# Fitting a nanobody to an arginine-lined helical face

This site posed a mixed chemical problem. Its helices presented leucines and a valine among several arginines, so a binder had to cover greasy surface while accommodating positive charge close by. The target was a DUF7882 domain-containing protein from Rathayibacter, possibly just one domain of it, and the binder was a 119-residue nanobody.

Target sequence: MIFGAWRRRIVFDDRTLTHLRVALRTRMERGASFRLTWSTAGDGGYRSQAILVHPGSVLEYRFDGHHADLLNRAWLRELLGPTLSRDMVLTAEPV

Starting nanobody: EVQLLESGGGLVQPGGSLRLSCAASGRTGNLLFEAWFRQAPGKERELVSEIIGNIGIYYADSVKGRFTISRDNSKNTLYLQMNSLKPEDTAVYYCNAQGVQNGDYNDYWGQGTLVTVSS

Computed backbone of the complex, before any changes:
Amino acid sequence: MIFGAWRRRIVFDDRTLTHLRVALRTRMERGASFRLTWSTAGDGGYRSQAILVHPGSVLEYRFDGHHADLLNRAWLRELLGPTLSRDMVLTAEPV
Amino acid sequence: EVQLLESGGGLVQPGGSLRLSCAASGRTGNLLFEAWFRQAPGKERELVSEIIGNIGIYYADSVKGRFTISRDNSKNTLYLQMNSLKPEDTAVYYCNAQGVQNGDYNDYWGQGTLVTVSS
């Protein structure tokens, strides 16, 4: 994923990126502003990272392969949340 | 509360076309998941097609290239255009929507509309 005017590169696997694309575009099209938060595993713990997303944010989605998998509705419900302005926290895909 | 009403079912010959409609009424502004399901006699209900967040679109492999899901936001109506119909498409078709109410996602189902594909 490429974010912002400085074209920050943020790496997600294709399945995660498929779900993020739907969830991010849905919130943006409905006029929401929110933080997307995710963790990267480090050698001694977790590093939390966040970006501010708003309807005018520039996002490019780049996939490494095919992504024609069935969408996980439970995962999308978690990403979309009960309100569209709440922080979007990326967690592991629920079963 | 959201209410869903399907229409457009009927009897059609193989190779024919039908367009199903699902009119939504009530507090529809919170709907985020909208889908068509079908249930053939003696079978479990299966997902046919879905719109998620106005941009995520899914089709079951058995209908891909023949069916088209769409939405008219001004009429709060979900459509399923069904082309090149086969006897295997015979089922009761259900409209489904999911939206937020009281901090949780609620499912809404229509009563169904029968589609029969037969000579």

Structures and effects alike were computed, with nothing measured in the lab. Each variant was built from and compared with the baseline, the best design up to that point. Mutations are always in the binder, and numbering runs sequentially along each chain, without an antibody scheme.

## The CDR loops across the helices

The first variant combined Gly29Asp, Phe33Val, Glu50Trp and Asn54Tyr. Phe33 had rested against target Arg73, Leu76, Arg77 and Leu80, and Glu50 had formed a salt bridge with that same Arg73. Gly29 and Asn54 had only grazed target Arg30 and Glu29, respectively. The set was predicted to weaken binding, and no reliable pose emerged. Losing both a broad ring and a charge pair was a plausible cause, though no mutation was isolated.

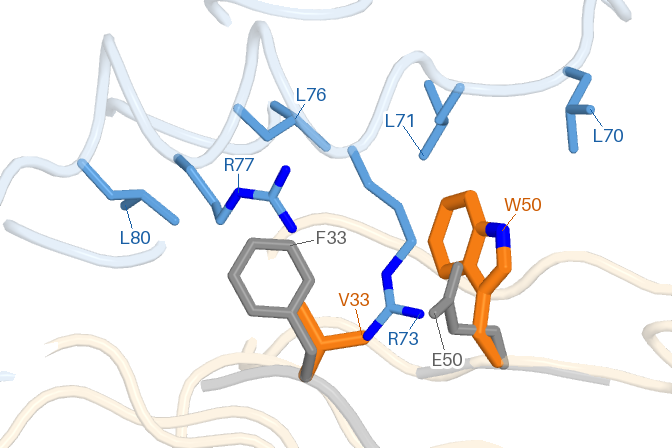
Phe33Val and Glu50Trp, laid onto the baseline pose near target Arg73, Leu76, Arg77 and Leu80, with old side chains gray, new ones orange and target residues blue. Dashes in these pictures mark polar contacts in a single prediction; some don't hold up in repeat predictions, and the text doesn't count them.

Gly103Gln changed a CDR3 glycine that had brushed target Pro82. Predicted binding weakened, and the complex could not be placed with confidence. So slight a contact did not explain this, but the loop may have needed a backbone shape that glycine adopts easily.

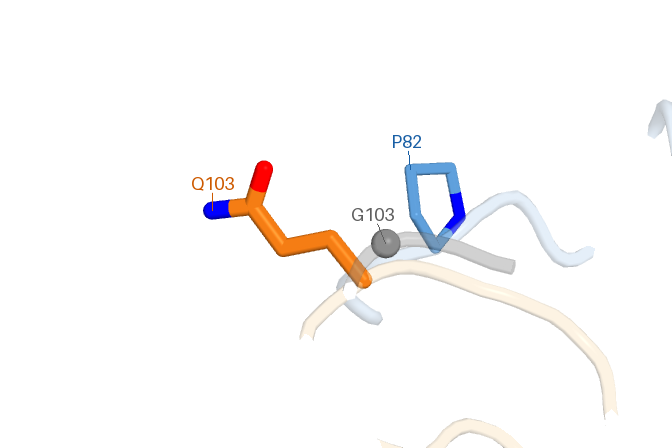
Gly103Gln, laid onto the baseline pose beside target Pro82.

Leu32Ile, Gly53Asp and Asn54Ser came together. Leu32 had leaned on target Arg30, Gly53 had lain at the fringe of target Thr26 and Glu29, and Asn54 had skimmed that glutamate too. This variant was predicted to weaken binding and gave no dependable pose. An aspartate near target Glu29 could have been repelled, although the cause remained open.

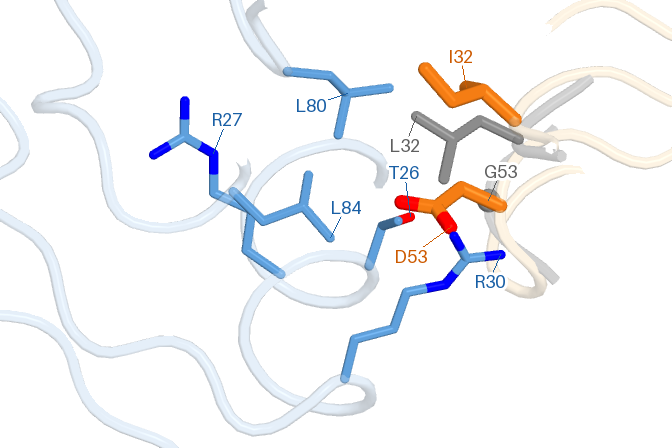
Gly53Asp and Leu32Ile, laid onto the baseline pose near target Thr26, Arg30, Leu80 and Leu84.

## CDR2 and the target loop at Asp69 to Leu71

Leu32Ile was also tried with Gly56Tyr and Tyr58Ala. Besides Leu32's contact with target Arg30, Gly56 had scarcely reached target Val22 and Leu71, and Tyr58 had lain against target Leu70. The combination was predicted to strengthen binding greatly and became the baseline.

Tyr56 now covered target Thr18, Val22, Asp69 and Leu71 and hydrogen-bonded to the Asp69 backbone. Ile32 settled against target Thr26, Leu80 and Leu84. Ala58 still touched target Leu70, joined by binder Leu47 and Glu50, and Glu50 gained a hydrogen bond to the target Leu71 backbone. The new ring probably filled empty space while the smaller residue at 58 let its neighbours approach, but the credit could not be divided.

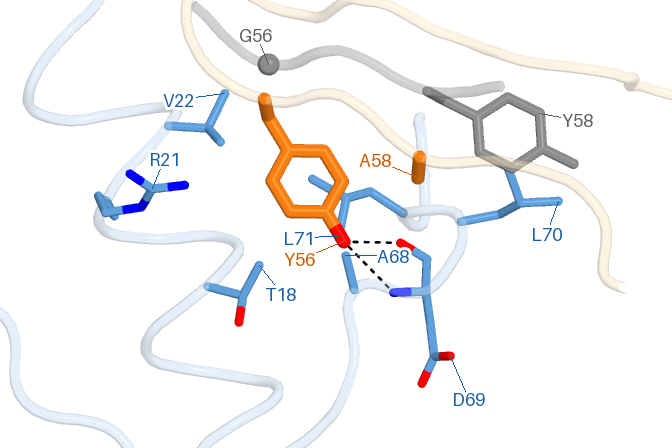
Gly56Tyr and Tyr58Ala with target Thr18, Val22, Asp69, Leu70 and Leu71.

Gly29Val, Tyr59Arg and Gly103Phe followed. The backbone of Gly29 had hydrogen-bonded to target Arg30, while Tyr59 and Gly103 had lightly touched target Leu70 and Pro82, respectively. Together they were predicted to weaken binding. Phe103 reached target Pro82 and Thr83, but Val29 and Arg59 held no lasting contact. Binder Glu50 left target Leu70, and binder Lys64 lost its salt bridge with target Asp69. These losses apparently outweighed the new packing.

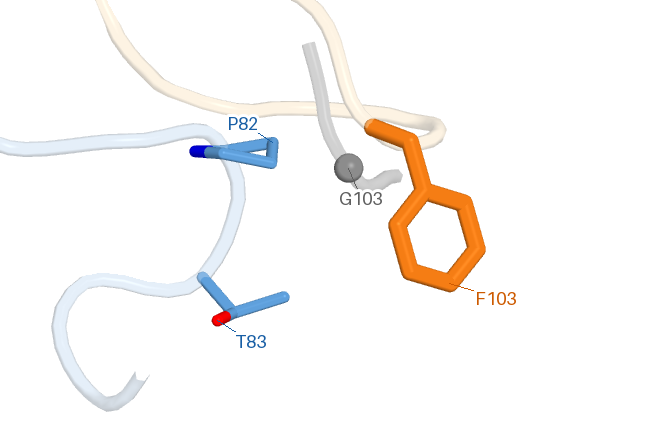
Gly103Phe beside target Pro82 and Thr83.

## The centre, around target Arg73

Phe33Glu replaced the ring lying across target Arg73, Leu76, Arg77 and Leu80. On its own, it was predicted to weaken binding severely, leaving no trustworthy pose. Although the arginines might seem to invite an acid, this position probably needed to cover the leucines and the arginines' hydrocarbon stems, where a carboxylate would be costly to bury.

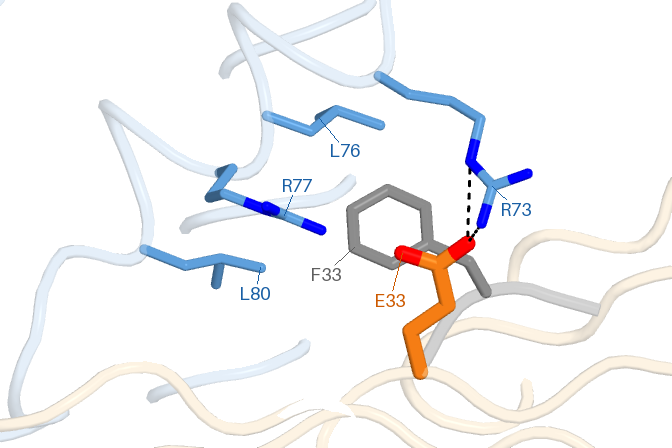
Phe33Glu with target Arg73, Leu76, Arg77 and Leu80.

The next variant carried Ile32Asp, Phe33Leu, Glu50Leu and Tyr56Phe. Ile32 had sat against target Thr26, Leu80 and Leu84, and Phe33 on its leucine and arginine patch. Glu50 had engaged target Leu70, Arg73 and the Leu71 backbone, while Tyr56 had spanned target Thr18 to Leu71 and bonded to the Asp69 backbone. Predicted binding weakened sharply, with no settled pose. The set put charge beside leucines and removed polar groups that had partners, and either could have been responsible.

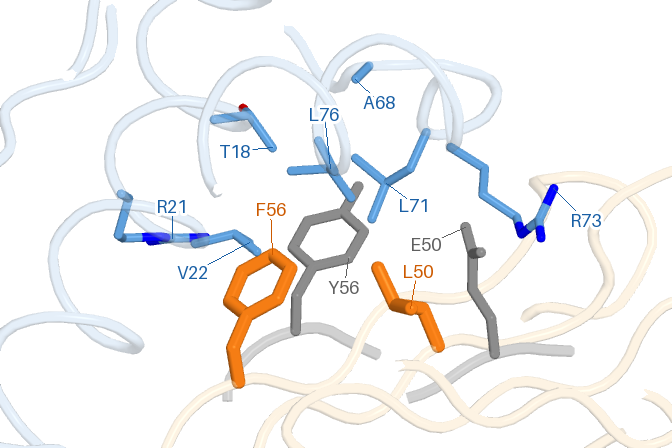
Tyr56Phe and Glu50Leu with target Thr18, Val22, Leu71 and Arg73.

Asn30Leu, Ala35Met, Ile52Met and Asn96His were made together. Ile52 had nestled among target Val22, Leu71 and Leu76, and Asn96 had hydrogen-bonded to target Arg73. Asn30 and Ala35 had just reached target Arg30 and Arg73, respectively. A large weakening of binding was predicted, and the pose became uncertain. Longer or bulkier side chains may have crowded the centre.

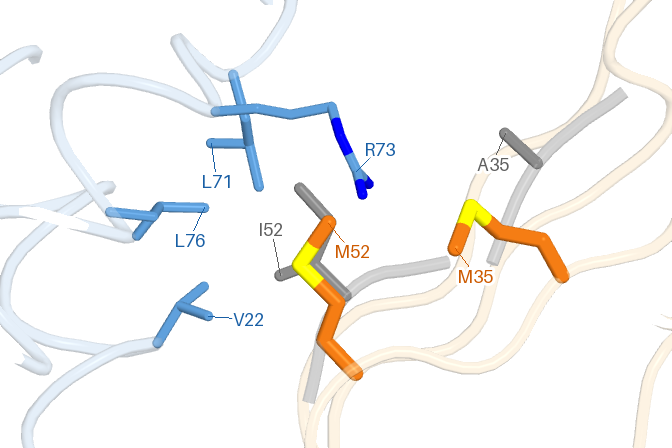
Ile52Met and Ala35Met with target Val22, Leu71, Arg73 and Leu76.

Another variant joined Leu31Gly, Glu50Asp, Tyr59Leu and Gln98Leu. Leu31's backbone had hydrogen-bonded to target Arg30, and Gln98 to target Arg77. Glu50 had linked target Leu70, Leu71 and Arg73, with Tyr59 at the edge of that Leu70. These were predicted to weaken binding heavily, and no convincing complex formed. Aspartate kept the charge but perhaps lacked the reach, and leucine at 98 could not hydrogen-bond through its side chain.

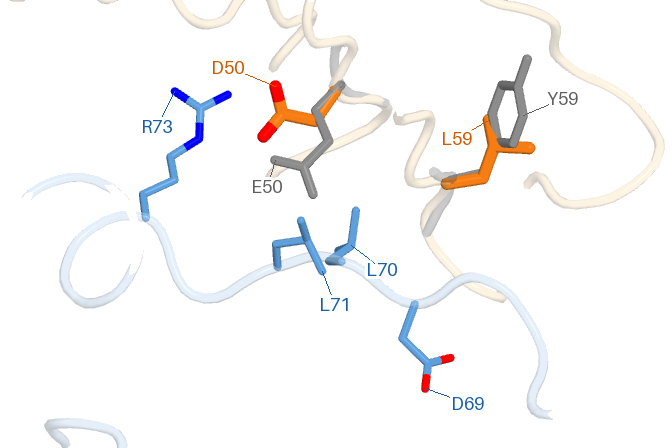
Glu50Asp and Tyr59Leu, laid onto the baseline pose near target Asp69, Leu70, Leu71 and Arg73.

Asn30Glu, Phe33Gln and Ala58Phe altered a marginal contact with target Arg30, the ring over target Leu76 and Leu80, and a small residue against target Leu70. The modelled binding was much weaker, again without a secure pose. This fitted a need for hydrophobic cover at 33, though restoring bulk at 58 might also have contributed.

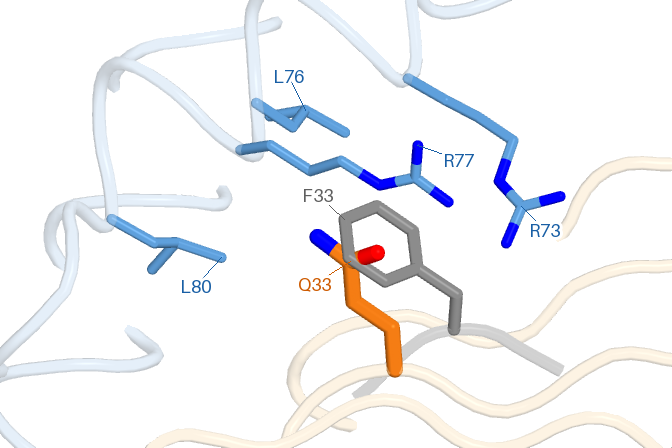
Phe33Gln with target Arg73, Leu76, Arg77 and Leu80.

## CDR3 and the target edge from Arg77 to Leu84

Tyr105Trp changed a residue that had lain on target Arg77 and Gly81 and hydrogen-bonded to the Gly81 backbone. The mutation was predicted to strengthen binding and was carried into the baseline. Trp105 gave up that bond but spread over target Arg77, Leu80 and Leu84. Binder Phe37 also met target Arg73, and binder Val100 met target Pro82. The wider hydrophobic ring seemed worth more than the hydroxyl.

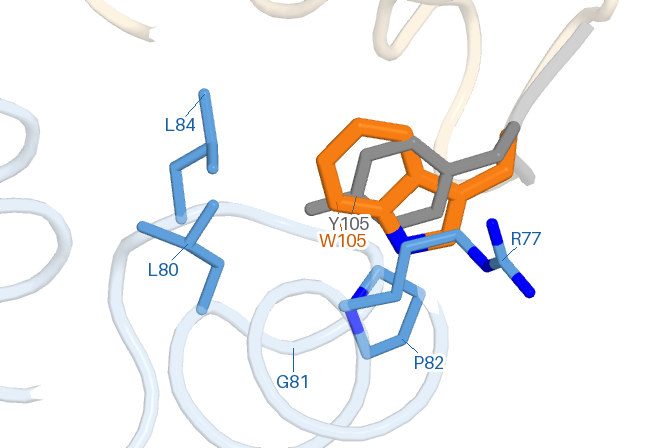
Tyr105Trp with target Arg77, Leu80, Gly81 and Leu84.

Trp105Val put a small branched side chain where the indole had covered target Arg77, Leu80 and Leu84. It was predicted to weaken binding substantially. Val105 made no persistent contact, and binder Ile32, Phe37 and Glu50 slipped off target Leu84, Arg73 and Leu70, respectively. New contacts, including a backbone hydrogen bond between binder Asn102 and target Pro82, did not compensate. Hydrophobicity without reach was apparently insufficient.

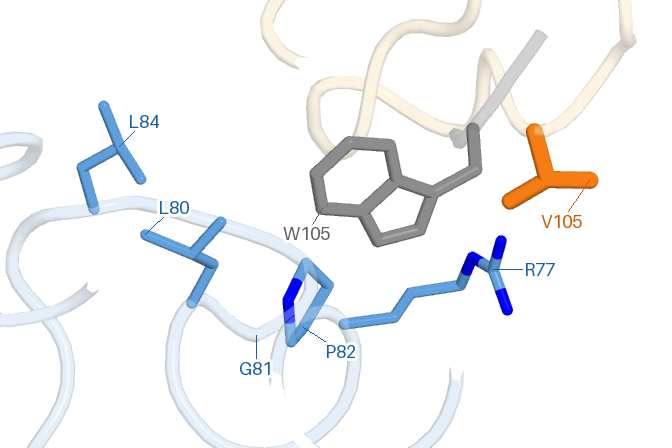
Trp105Val with target Arg77, Leu80 and Leu84.

Ile55Phe, Val100Gly and Trp105Phe were then combined. Ile55 had touched target Val22 and Arg25, Val100 target Pro82 and Leu84, and Trp105 target Arg77, Leu80 and Leu84. Predicted binding was essentially unchanged, so the baseline stayed. Phe55 added target Arg21, while Phe105 kept target Arg77 and Leu80 but missed Leu84, and Gly100 merely brushed target Arg30. A gain in CDR2 may have offset losses in CDR3.

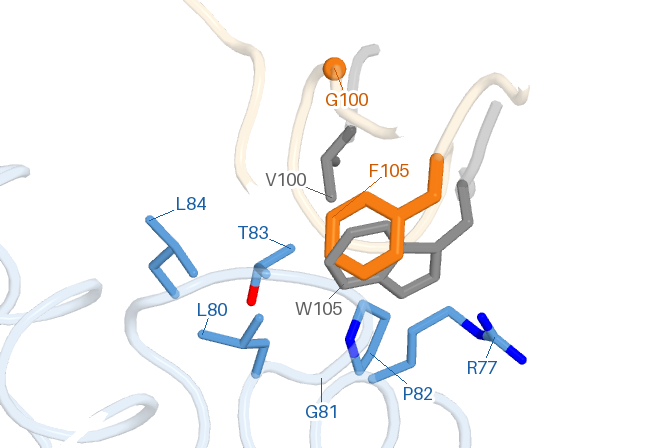
Trp105Phe and Val100Gly with target Arg77, Leu80, Pro82 and Leu84.

## The arginines and the CDR2 rim

Ile55Phe next appeared with Asn30Asp, Gln98Glu and Val100Leu. Ile55 had lain on target Val22 and Arg25, Asn30 had grazed target Arg30, Gln98 had hydrogen-bonded to target Arg77, and Val100 had covered target Pro82 and Leu84. This set was predicted to strengthen binding, and all four mutations entered the baseline.

Glu98 formed salt bridges with target Arg73 and Arg77, and binder Asp107 also paired with that Arg73. Phe55 again extended to target Arg21, Leu100 kept the valine's partners, and Asp30 stayed marginal. Some packing was lost, including binder Phe37 on target Arg73. Better charge pairing was a likely contributor, although it was not tested alone.

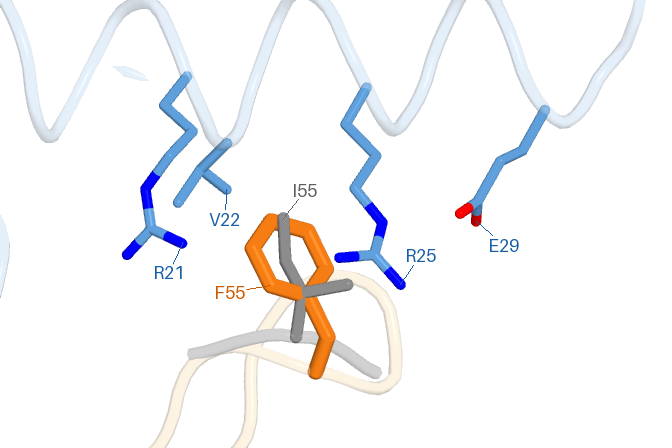
Ile55Phe with target Arg21, Val22 and Arg25.

Ile32Val, Phe55Leu, Asn96Gln and Asp107Pro were tried as a group. Ile32 had contacted target Thr26 and Leu80, and Phe55 target Arg21, Val22 and Arg25. Asn96 had hydrogen-bonded to target Arg73, with which Asp107 had formed a salt bridge. The prediction was for weaker binding. Leu55 and Gln96 retained their partners, but Val32 made only glancing contact and Pro107 none that lasted. The lost salt bridge and looser packing at 32 were the likelier causes.

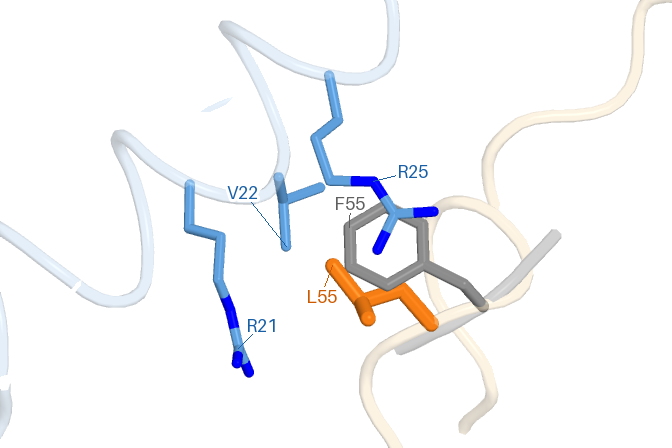
Phe55Leu with target Arg21, Val22 and Arg25.

Tyr56Ile replaced the ring that had covered target Thr18, Val22, Ala68 and Leu71 and bonded to the Asp69 backbone. This was predicted to weaken binding by a wide margin. Ile56 reached only target Val22 and Leu71, the hydrogen bond disappeared, and binder Asp107 lost its salt bridge with target Arg73. Tyrosine probably suited the spot through its length, flat face and hydroxyl, whose separate shares were not resolved.

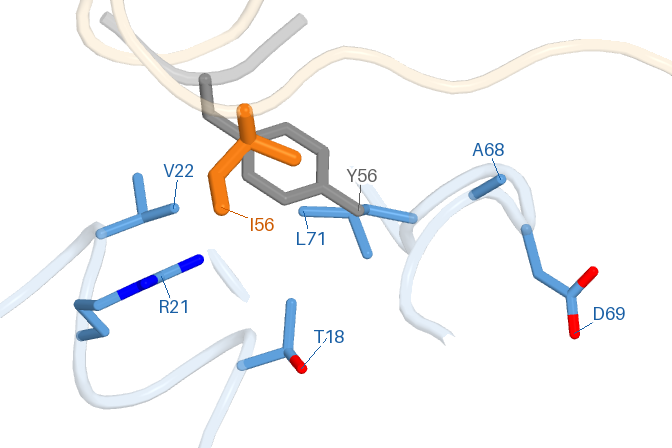
Tyr56Ile with target Thr18, Val22, Ala68, Asp69 and Leu71.

## The interface as a whole

The best design carried Asn30Asp, Leu32Ile, Ile55Phe, Gly56Tyr, Tyr58Ala, Gln98Glu, Val100Leu and Tyr105Trp. It had a confidently modelled interface and was predicted to bind far more strongly than the start.

Final nanobody: EVQLLESGGGLVQPGGSLRLSCAASGRTGDLIFEAWFRQAPGKERELVSEIIGNFYIAYADSVKGRFTISRDNSKNTLYLQMNSLKPEDTAVYYCNAEGLQNGDWNDYWGQGTLVTVSS

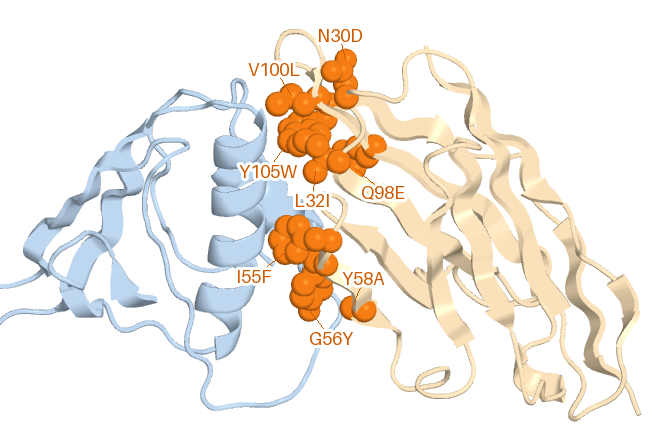
The final complex, with the target pale blue, the binder pale orange and side chains that differ from the start as orange spheres.

The predictions favored aromatic rings at three binder positions, each supported by single mutations: phenylalanine at 33 over target Arg73, Leu76 and Arg77, tyrosine at 56 between target Val22 and the Asp69 backbone, and a large ring, preferably tryptophan, at 105 over target Arg77 and Leu80.

Evidence for the rest came from grouped mutations. It favored hydrophobic side chains at binder 32, 52, 55 and 100, a small residue at 58, and Glu50 against the target's Leu70 and Leu71. Binder Glu98 and Asp107 answered the charges of target Arg73 and Arg77, supported by a hydrogen bond from binder Asn96. The changes to avoid, by these predictions, were polar side chains at 33, smaller aliphatic replacements at 56 or 105, and probably any replacement of Gly103. Acids suited this target where they could meet an arginine's charged tip while leaving its leucines covered.